# Side-chain swaps in a nanobody against a diguanylate cyclase

Our target is a diguanylate cyclase from Rhodanobacteraceae: MADHRDLGGSVFVAELERAQAEATTLRSPLSLLVIDIDHFKQINDQHGHAIGDRCLIGFSEQLRHVFAGLGELPARLGGEEFAVLLPGHREAQATLRAEAFRVGLAAAAVVPELPELRIRVSIGVAEFTPERHTGNDAFLIEADRALYRAKYEGRDRVCPASMSRT

Our starting nanobody, numbered sequentially along the chain: QVQLVETGGGLVQAGGSLRLSCAASGNIFRIYIAGWFRQAPGKQRELVAAIDRDGSTSYADSVKGRFTISRDNTKGSVYLQMNSLKPEDTAVYYCAALVKTISGRTRTYWGRGTQVTVSS

Co-folded model of the target and the binder:
Amino acid sequence: MADHRDLGGSVFVAELERAQAEATTLRSPLSLLVIDIDHFKQINDQHGHAIGDRCLIGFSEQLRHVFAGLGELPARLGGEEFAVLLPGHREAQATLRAEAFRVGLAAAAVVPELPELRIRVSIGVAEFTPERHTGNDAFLIEADRALYRAKYEGRDRVCPASMSRT
Amino acid sequence: QVQLVETGGGLVQAGGSLRLSCAASGNIFRIYIAGWFRQAPGKQRELVAAIDRDGSTSYADSVKGRFTISRDNTKGSVYLQMNSLKPEDTAVYYCAALVKTISGRTRTYWGRGTQVTVSS
């Protein structure tokens, strides 16, 4: 098997599949955040990879602190990409919680030794719809498209997938 | 520029009711999503209610059955009806809305907050 240093990602994929099946059976809402740290290469270029790694650790801790509810699952997908699975959330709830996280993160010093270093993120949000999301990839792909929109529109923002469906 | 202004906060006895209003003004093309957060002293900001463009609503478990979010697209207003208030509901309440401006930019705006105090 390939390197399992990203076991959070493997656990996340398994939980994503389970959560979609449960939401289908129970007809309960389910939402997904996909998150990129804005300009992470610049952080590494300016402060070195050791500080960049500290940023990833501090970011992960903040993510788990904010998204600590029952069944909520933050995960690192790789590099500076993260996800949060939010059972019981419609898109509007997930979007507003993501926005509160984004604003709170910008005010936090995730590396205490560098209190001026502030993390900005772009976030895509999707709500699971069994009729449109056949198979695992469709749900994640829709959230990822919303993330690309957040980046395209200028980063440091949250974009729900529904904005693209007129 | 877009501005959100909350009104309707105040002091109320436990079991009472309050209605919060959030007026949105400025170069608004569309409000996609709106919601109410609250923050009690020493606590993190909590989302209590959300409403989408089509009027679908959602609530935190702690307020379900007691709070009702609504919107009036004609006035550009968002409301929170709070019934059966408890001392635990004491907080500053903030309106937030995801807005597309007339120039086509999309951004979330926050109100300044309104204090709600529920006495026992």

Every structure and outcome here is a computed prediction, and none has been confirmed by experiment.

## A50Y

We begin with A50Y in the nanobody's CDR2, which is expected to hurt. Alanine rests against A92 and Q93 on a target helix. Tyrosine also reaches L96, but the binder's I33 and L47 lose contacts, so the ring probably crowds its neighbours.

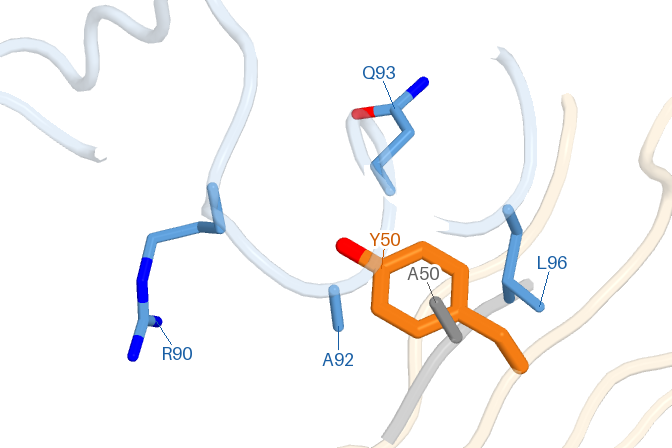
A50Y near target R90, A92, Q93 and L96, with the old side chain gray, the new one orange and target residues blue. The close-ups each come from a single predicted structure, whose polar contacts are dashed; only those that persist from model to model count as bonds in the text.

## R105T

Next comes R105T in CDR3, and we expect it to help. Arginine only grazes the target's E153, and threonine finds no lasting partner. The binder's R107 gains a hydrogen bond to the backbone of target D156, so the benefit may be indirect. This mutant becomes the current lead.

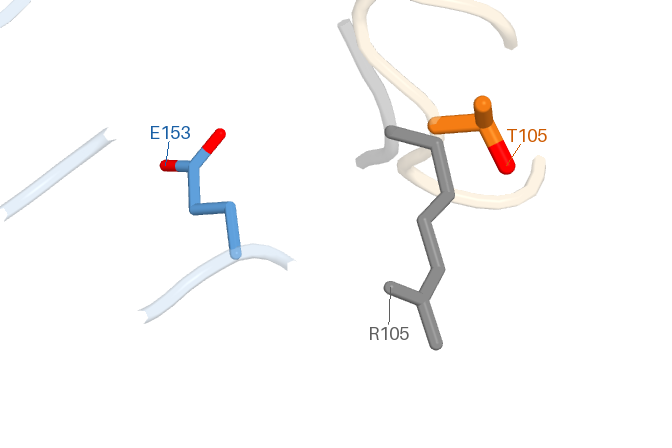
R105T beside target E153.

## A34R

In CDR1, A34R is expected to hurt badly. Both side chains merely brush target L96, yet the binder's I33, A50 and R107 all lose contacts. Perhaps a long, charged residue fits poorly here and disturbs its surroundings.

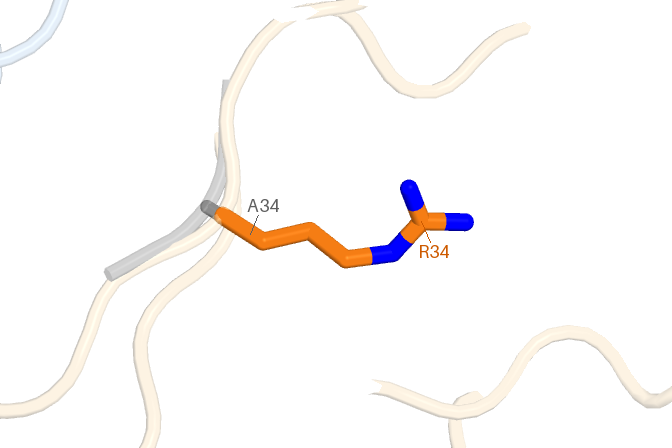
A34R, with no target residue near enough to draw.

## I33M and A96W

Pairing I33M in CDR1 with A96W in CDR3 is expected to hurt severely. In the current lead, I33 nestles against target A92, T95, L96 and P160, while the binder's A96 skims L96. The mutant cannot be placed reliably on the target, and we cannot tell which swap is responsible.

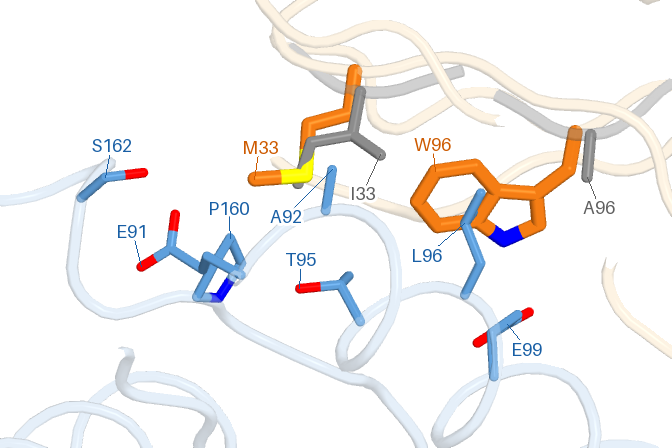
I33M and A96W with target E91, A92, T95, L96, E99, P160 and S162.

## T106L

Back in CDR3, we expect T106L to hurt a great deal. Threonine touches target M163 and makes a backbone hydrogen bond to R157 on a target strand. Leucine keeps only the M163 contact. Its bulk may shift the loop out of hydrogen-bonding position.

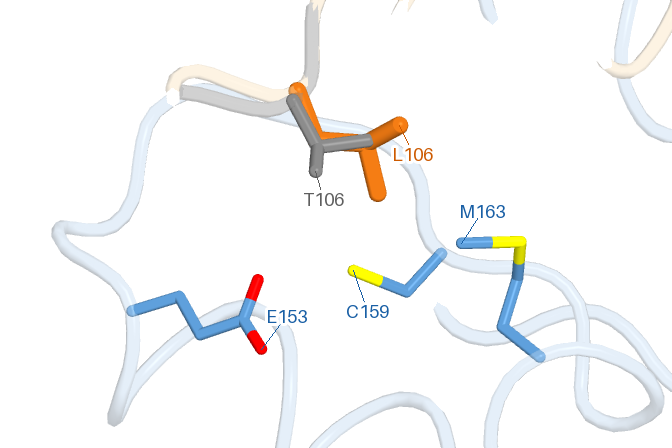
T106L near target E153, C159 and M163.

## I33Y and T106R

Together, I33Y and T106R are expected to hurt considerably. Tyrosine hydrogen-bonds to target E91 and S162 but gives up the hydrophobic contact with L96. Arginine forms a salt bridge with target E153, but approaches the like-charged R149 and loses the backbone bond to R157. The new polar contacts apparently cannot cover the losses, though neither swap is isolated.

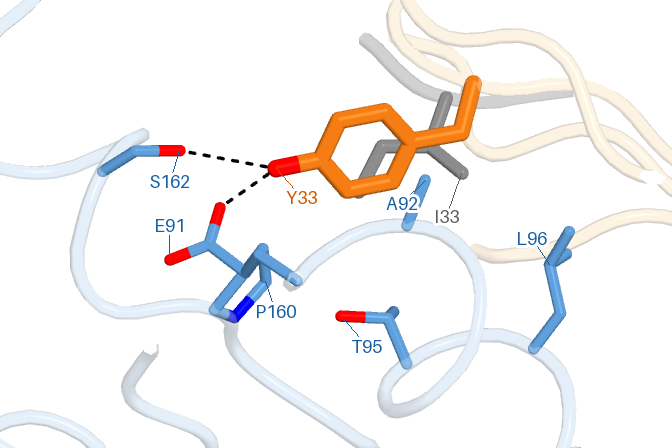
I33Y among target E91, A92, T95, L96, P160 and S162.

## A34P

With A34P, the expectation is that it hurts greatly. The alanine hardly meets target L96, yet the mutant has no dependable binding position. Proline may distort the backbone beside the binder's I33. Given the arginine result too, this position seems to matter for the nanobody's own shape.

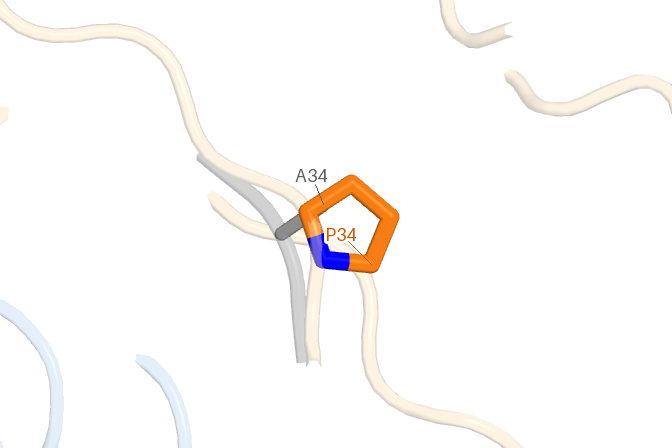
A34P laid onto the earlier design's pose, with no target residue near enough to draw.

## T108I

The CDR3 swap T108I is expected to make little difference. Either side chain leans on target E99, suggesting the hydroxyl is dispensable. Meanwhile, the binder's L98 gains contact with target M163 and its R107 loses a salt bridge to D156. We keep threonine.

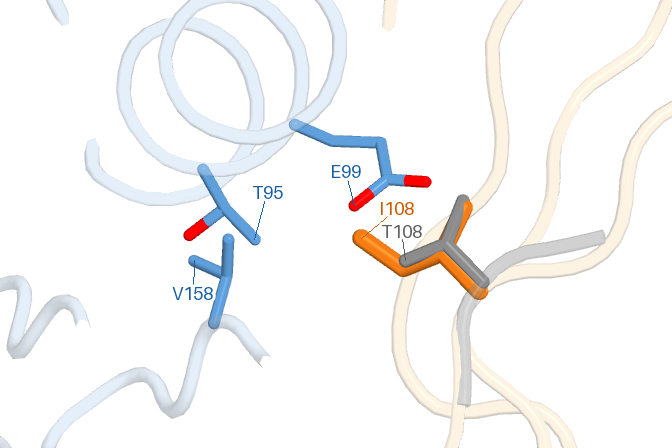
T108I near target T95, E99 and V158.

## D52E and L98Q

We expect D52E in CDR2, combined with L98Q in CDR3, to hurt. Where aspartate just reaches target A92, glutamate hydrogen-bonds to the backbone of E91 and A92, although it nears the negative E127. Glutamine largely abandons leucine's contact with target P160, and the binder's T106 loses its bond to R157. Loosening this region could outweigh the CDR2 gains, but we cannot separate the swaps.

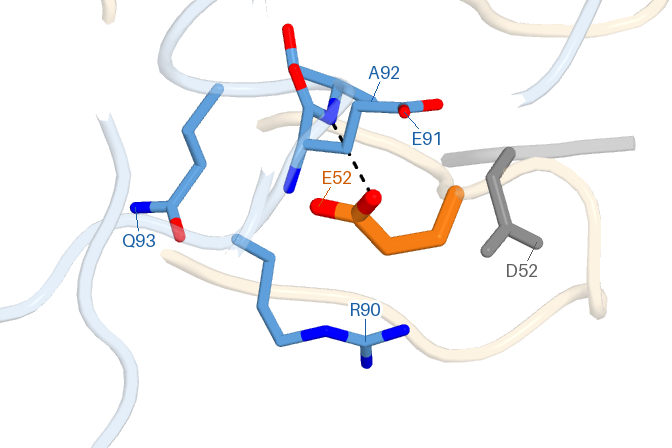
D52E with target R90, E91, A92 and Q93.

## I33E and L98M

The combination of I33E and L98M is expected to hurt sharply. The original side chains both lie against target P160, and the mutant yields no trustworthy complex. A charge in isoleucine's largely hydrophobic surroundings is a plausible cause, though methionine may contribute.

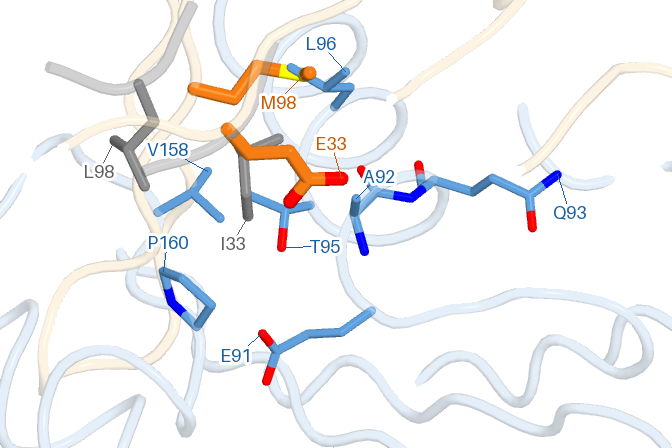
I33E and L98M laid onto the earlier design's pose, with target E91, A92, Q93, T95, L96, V158 and P160.

## S58Q

Turning to CDR2, S58Q is expected to leave things about level. Serine touches target Q93, and glutamine extends to R90 in a target loop as well. Simply reaching that arginine seems insufficient, and the current lead stands.

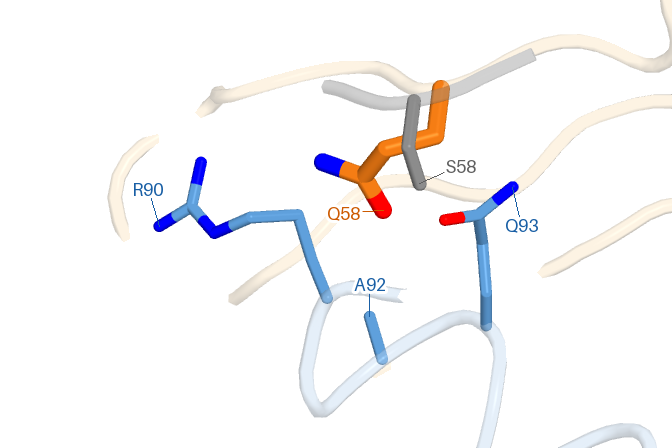
S58Q near target R90, A92 and Q93.

## Y59K

Its neighbour Y59K is expected neither to help nor to hurt. Tyrosine and lysine both just skirt target Q93. The binder's R107 loses its hydrogen bond and salt bridge to target D156 without evident cost, which cautions us against crediting them for the earlier gain. Tyrosine stays.

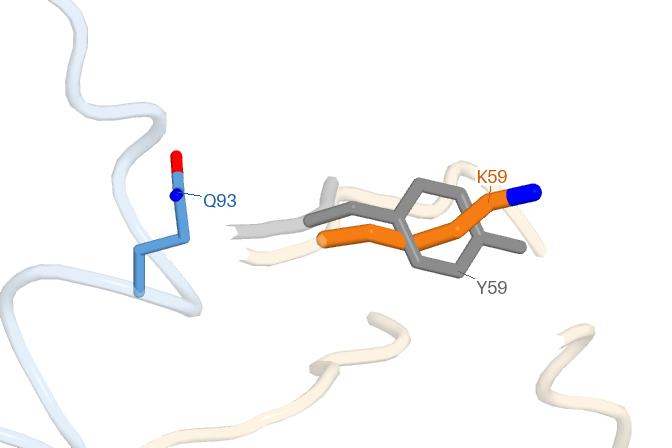
Y59K beside target Q93.

## T57A and S58D

Now take T57A with S58D, a CDR2 pair expected to help. Position 57, previously without a stable partner, makes a backbone hydrogen bond to target R90. Aspartate keeps serine's contact with Q93 and forms a salt bridge with R90. Since neutral glutamine brought no gain, complementary charge is an attractive explanation, although the swaps arrive together. Both enter the current lead.

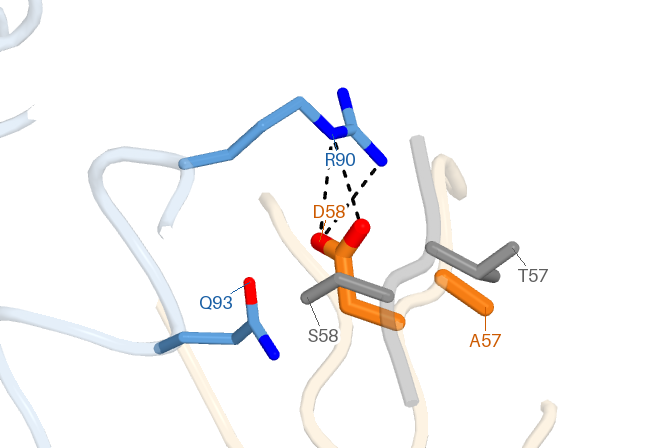
S58D and T57A with target R90 and Q93.

## L98P and T105M

Within CDR3, L98P plus T105M is expected to hurt. Proline trades leucine's contact with target P160 for one with L96. Methionine settles against target E153, where threonine had only a glancing contact with R157. Leaving P160 or constraining the loop might explain the setback, but either swap could contribute.

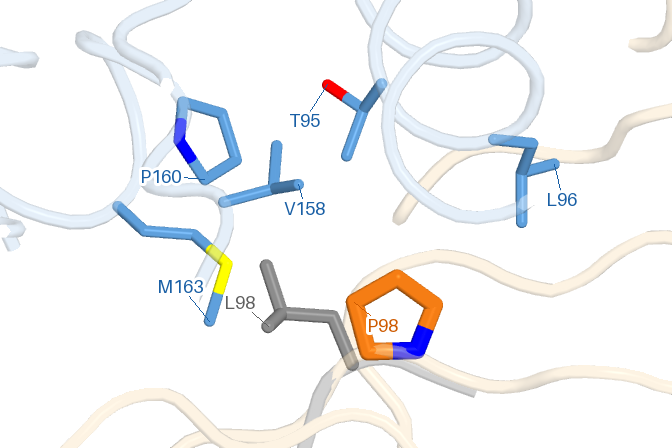
L98P near target T95, L96, V158, P160 and M163.

## K100I and T106S

For K100I with T106S, also in CDR3, the expectation is that they help. Lysine has no persistent contact, whereas isoleucine meets the hydrophobic M163 of the target. Serine preserves threonine's contacts with R157 and M163 and adds hydrogen bonding to E153. In CDR1, Y32 now touches target P160 and hydrogen-bonds to S162. A small hydroxyl side chain seems to suit position 106 better than leucine or arginine, though the credit belongs to the pair. We carry both forward.

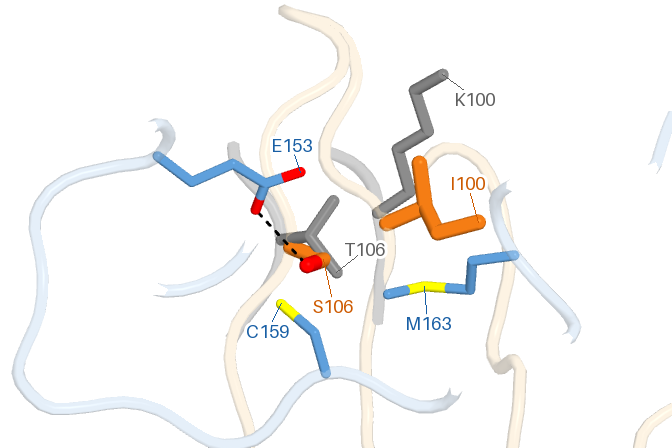
T106S and K100I with target E153, C159 and M163.

## R53S and A57T

In CDR2, R53S with A57T is expected to have essentially no effect. Arginine scarcely contacts target S162, and serine has no regular partner. The restored threonine keeps the backbone bond to target R90, so that bond does not require alanine. This points toward D58 as the source of the earlier CDR2 gain, without proving it. We adopt neither swap.

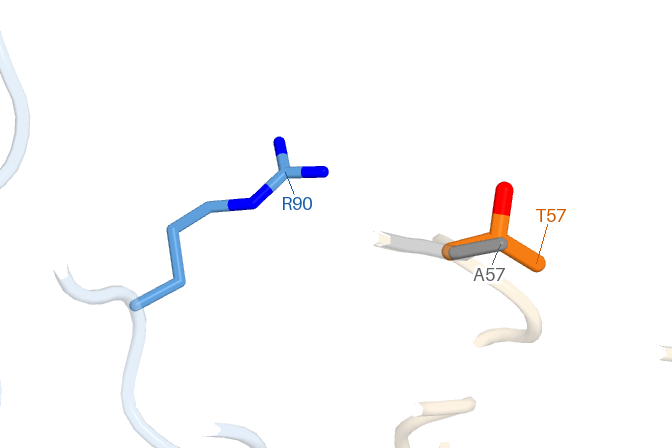
A57T beside target R90.

## The resulting design

The best design carries T57A, S58D, K100I, R105T and T106S. It is predicted to bind far better than the starting nanobody, with a confidently modelled interface.

Its sequence is: QVQLVETGGGLVQAGGSLRLSCAASGNIFRIYIAGWFRQAPGKQRELVAAIDRDGSADYADSVKGRFTISRDNTKGSVYLQMNSLKPEDTAVYYCAALVITISGTSRTYWGRGTQVTVSS

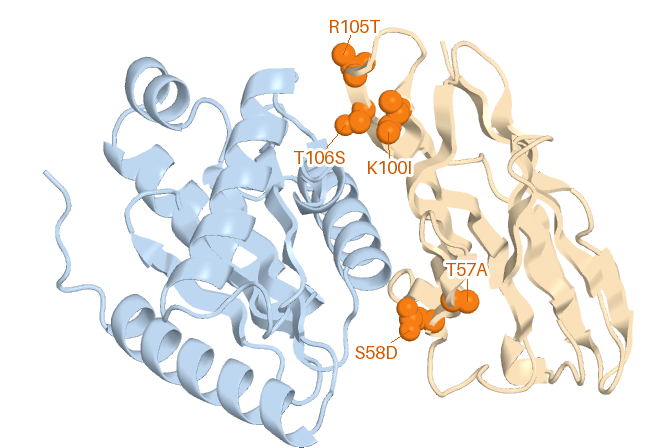
The whole final complex, with the target pale blue, the binder pale orange and side chains that differ from the start as orange spheres.

## What this target wants

The predictions favor hydrophobic cover for the target helix around L96, supplied by the binder's I33, F37 and L47, with a small A50 alongside. The binder's W110 meets E99, A100 and V103 on that helix, and its Q44 hydrogen-bonds to target H65. These framework residues are never varied, so we know only their modelled contacts.

Around target P160 and M163, the favored arrangement is Y32 with aliphatic side chains at binder positions 98 and 100. At the polar edges, the predictions favor an acidic residue at 58 facing target R90, threonine over arginine at 105, and a small hydroxyl at 106, where the loop can hydrogen-bond to target E153 and R157. Binder positions 53, 57, 59 and 108 appear tolerant of the swaps tried.

The predictions argue against bulky side chains at 50 and 106, and against arginine or proline at 34. They also favor keeping I33 and L98, although these are only ever changed alongside another residue. Extra contacts tend not to pay when they come at the expense of the hydrophobic patch or the backbone bond to target R157.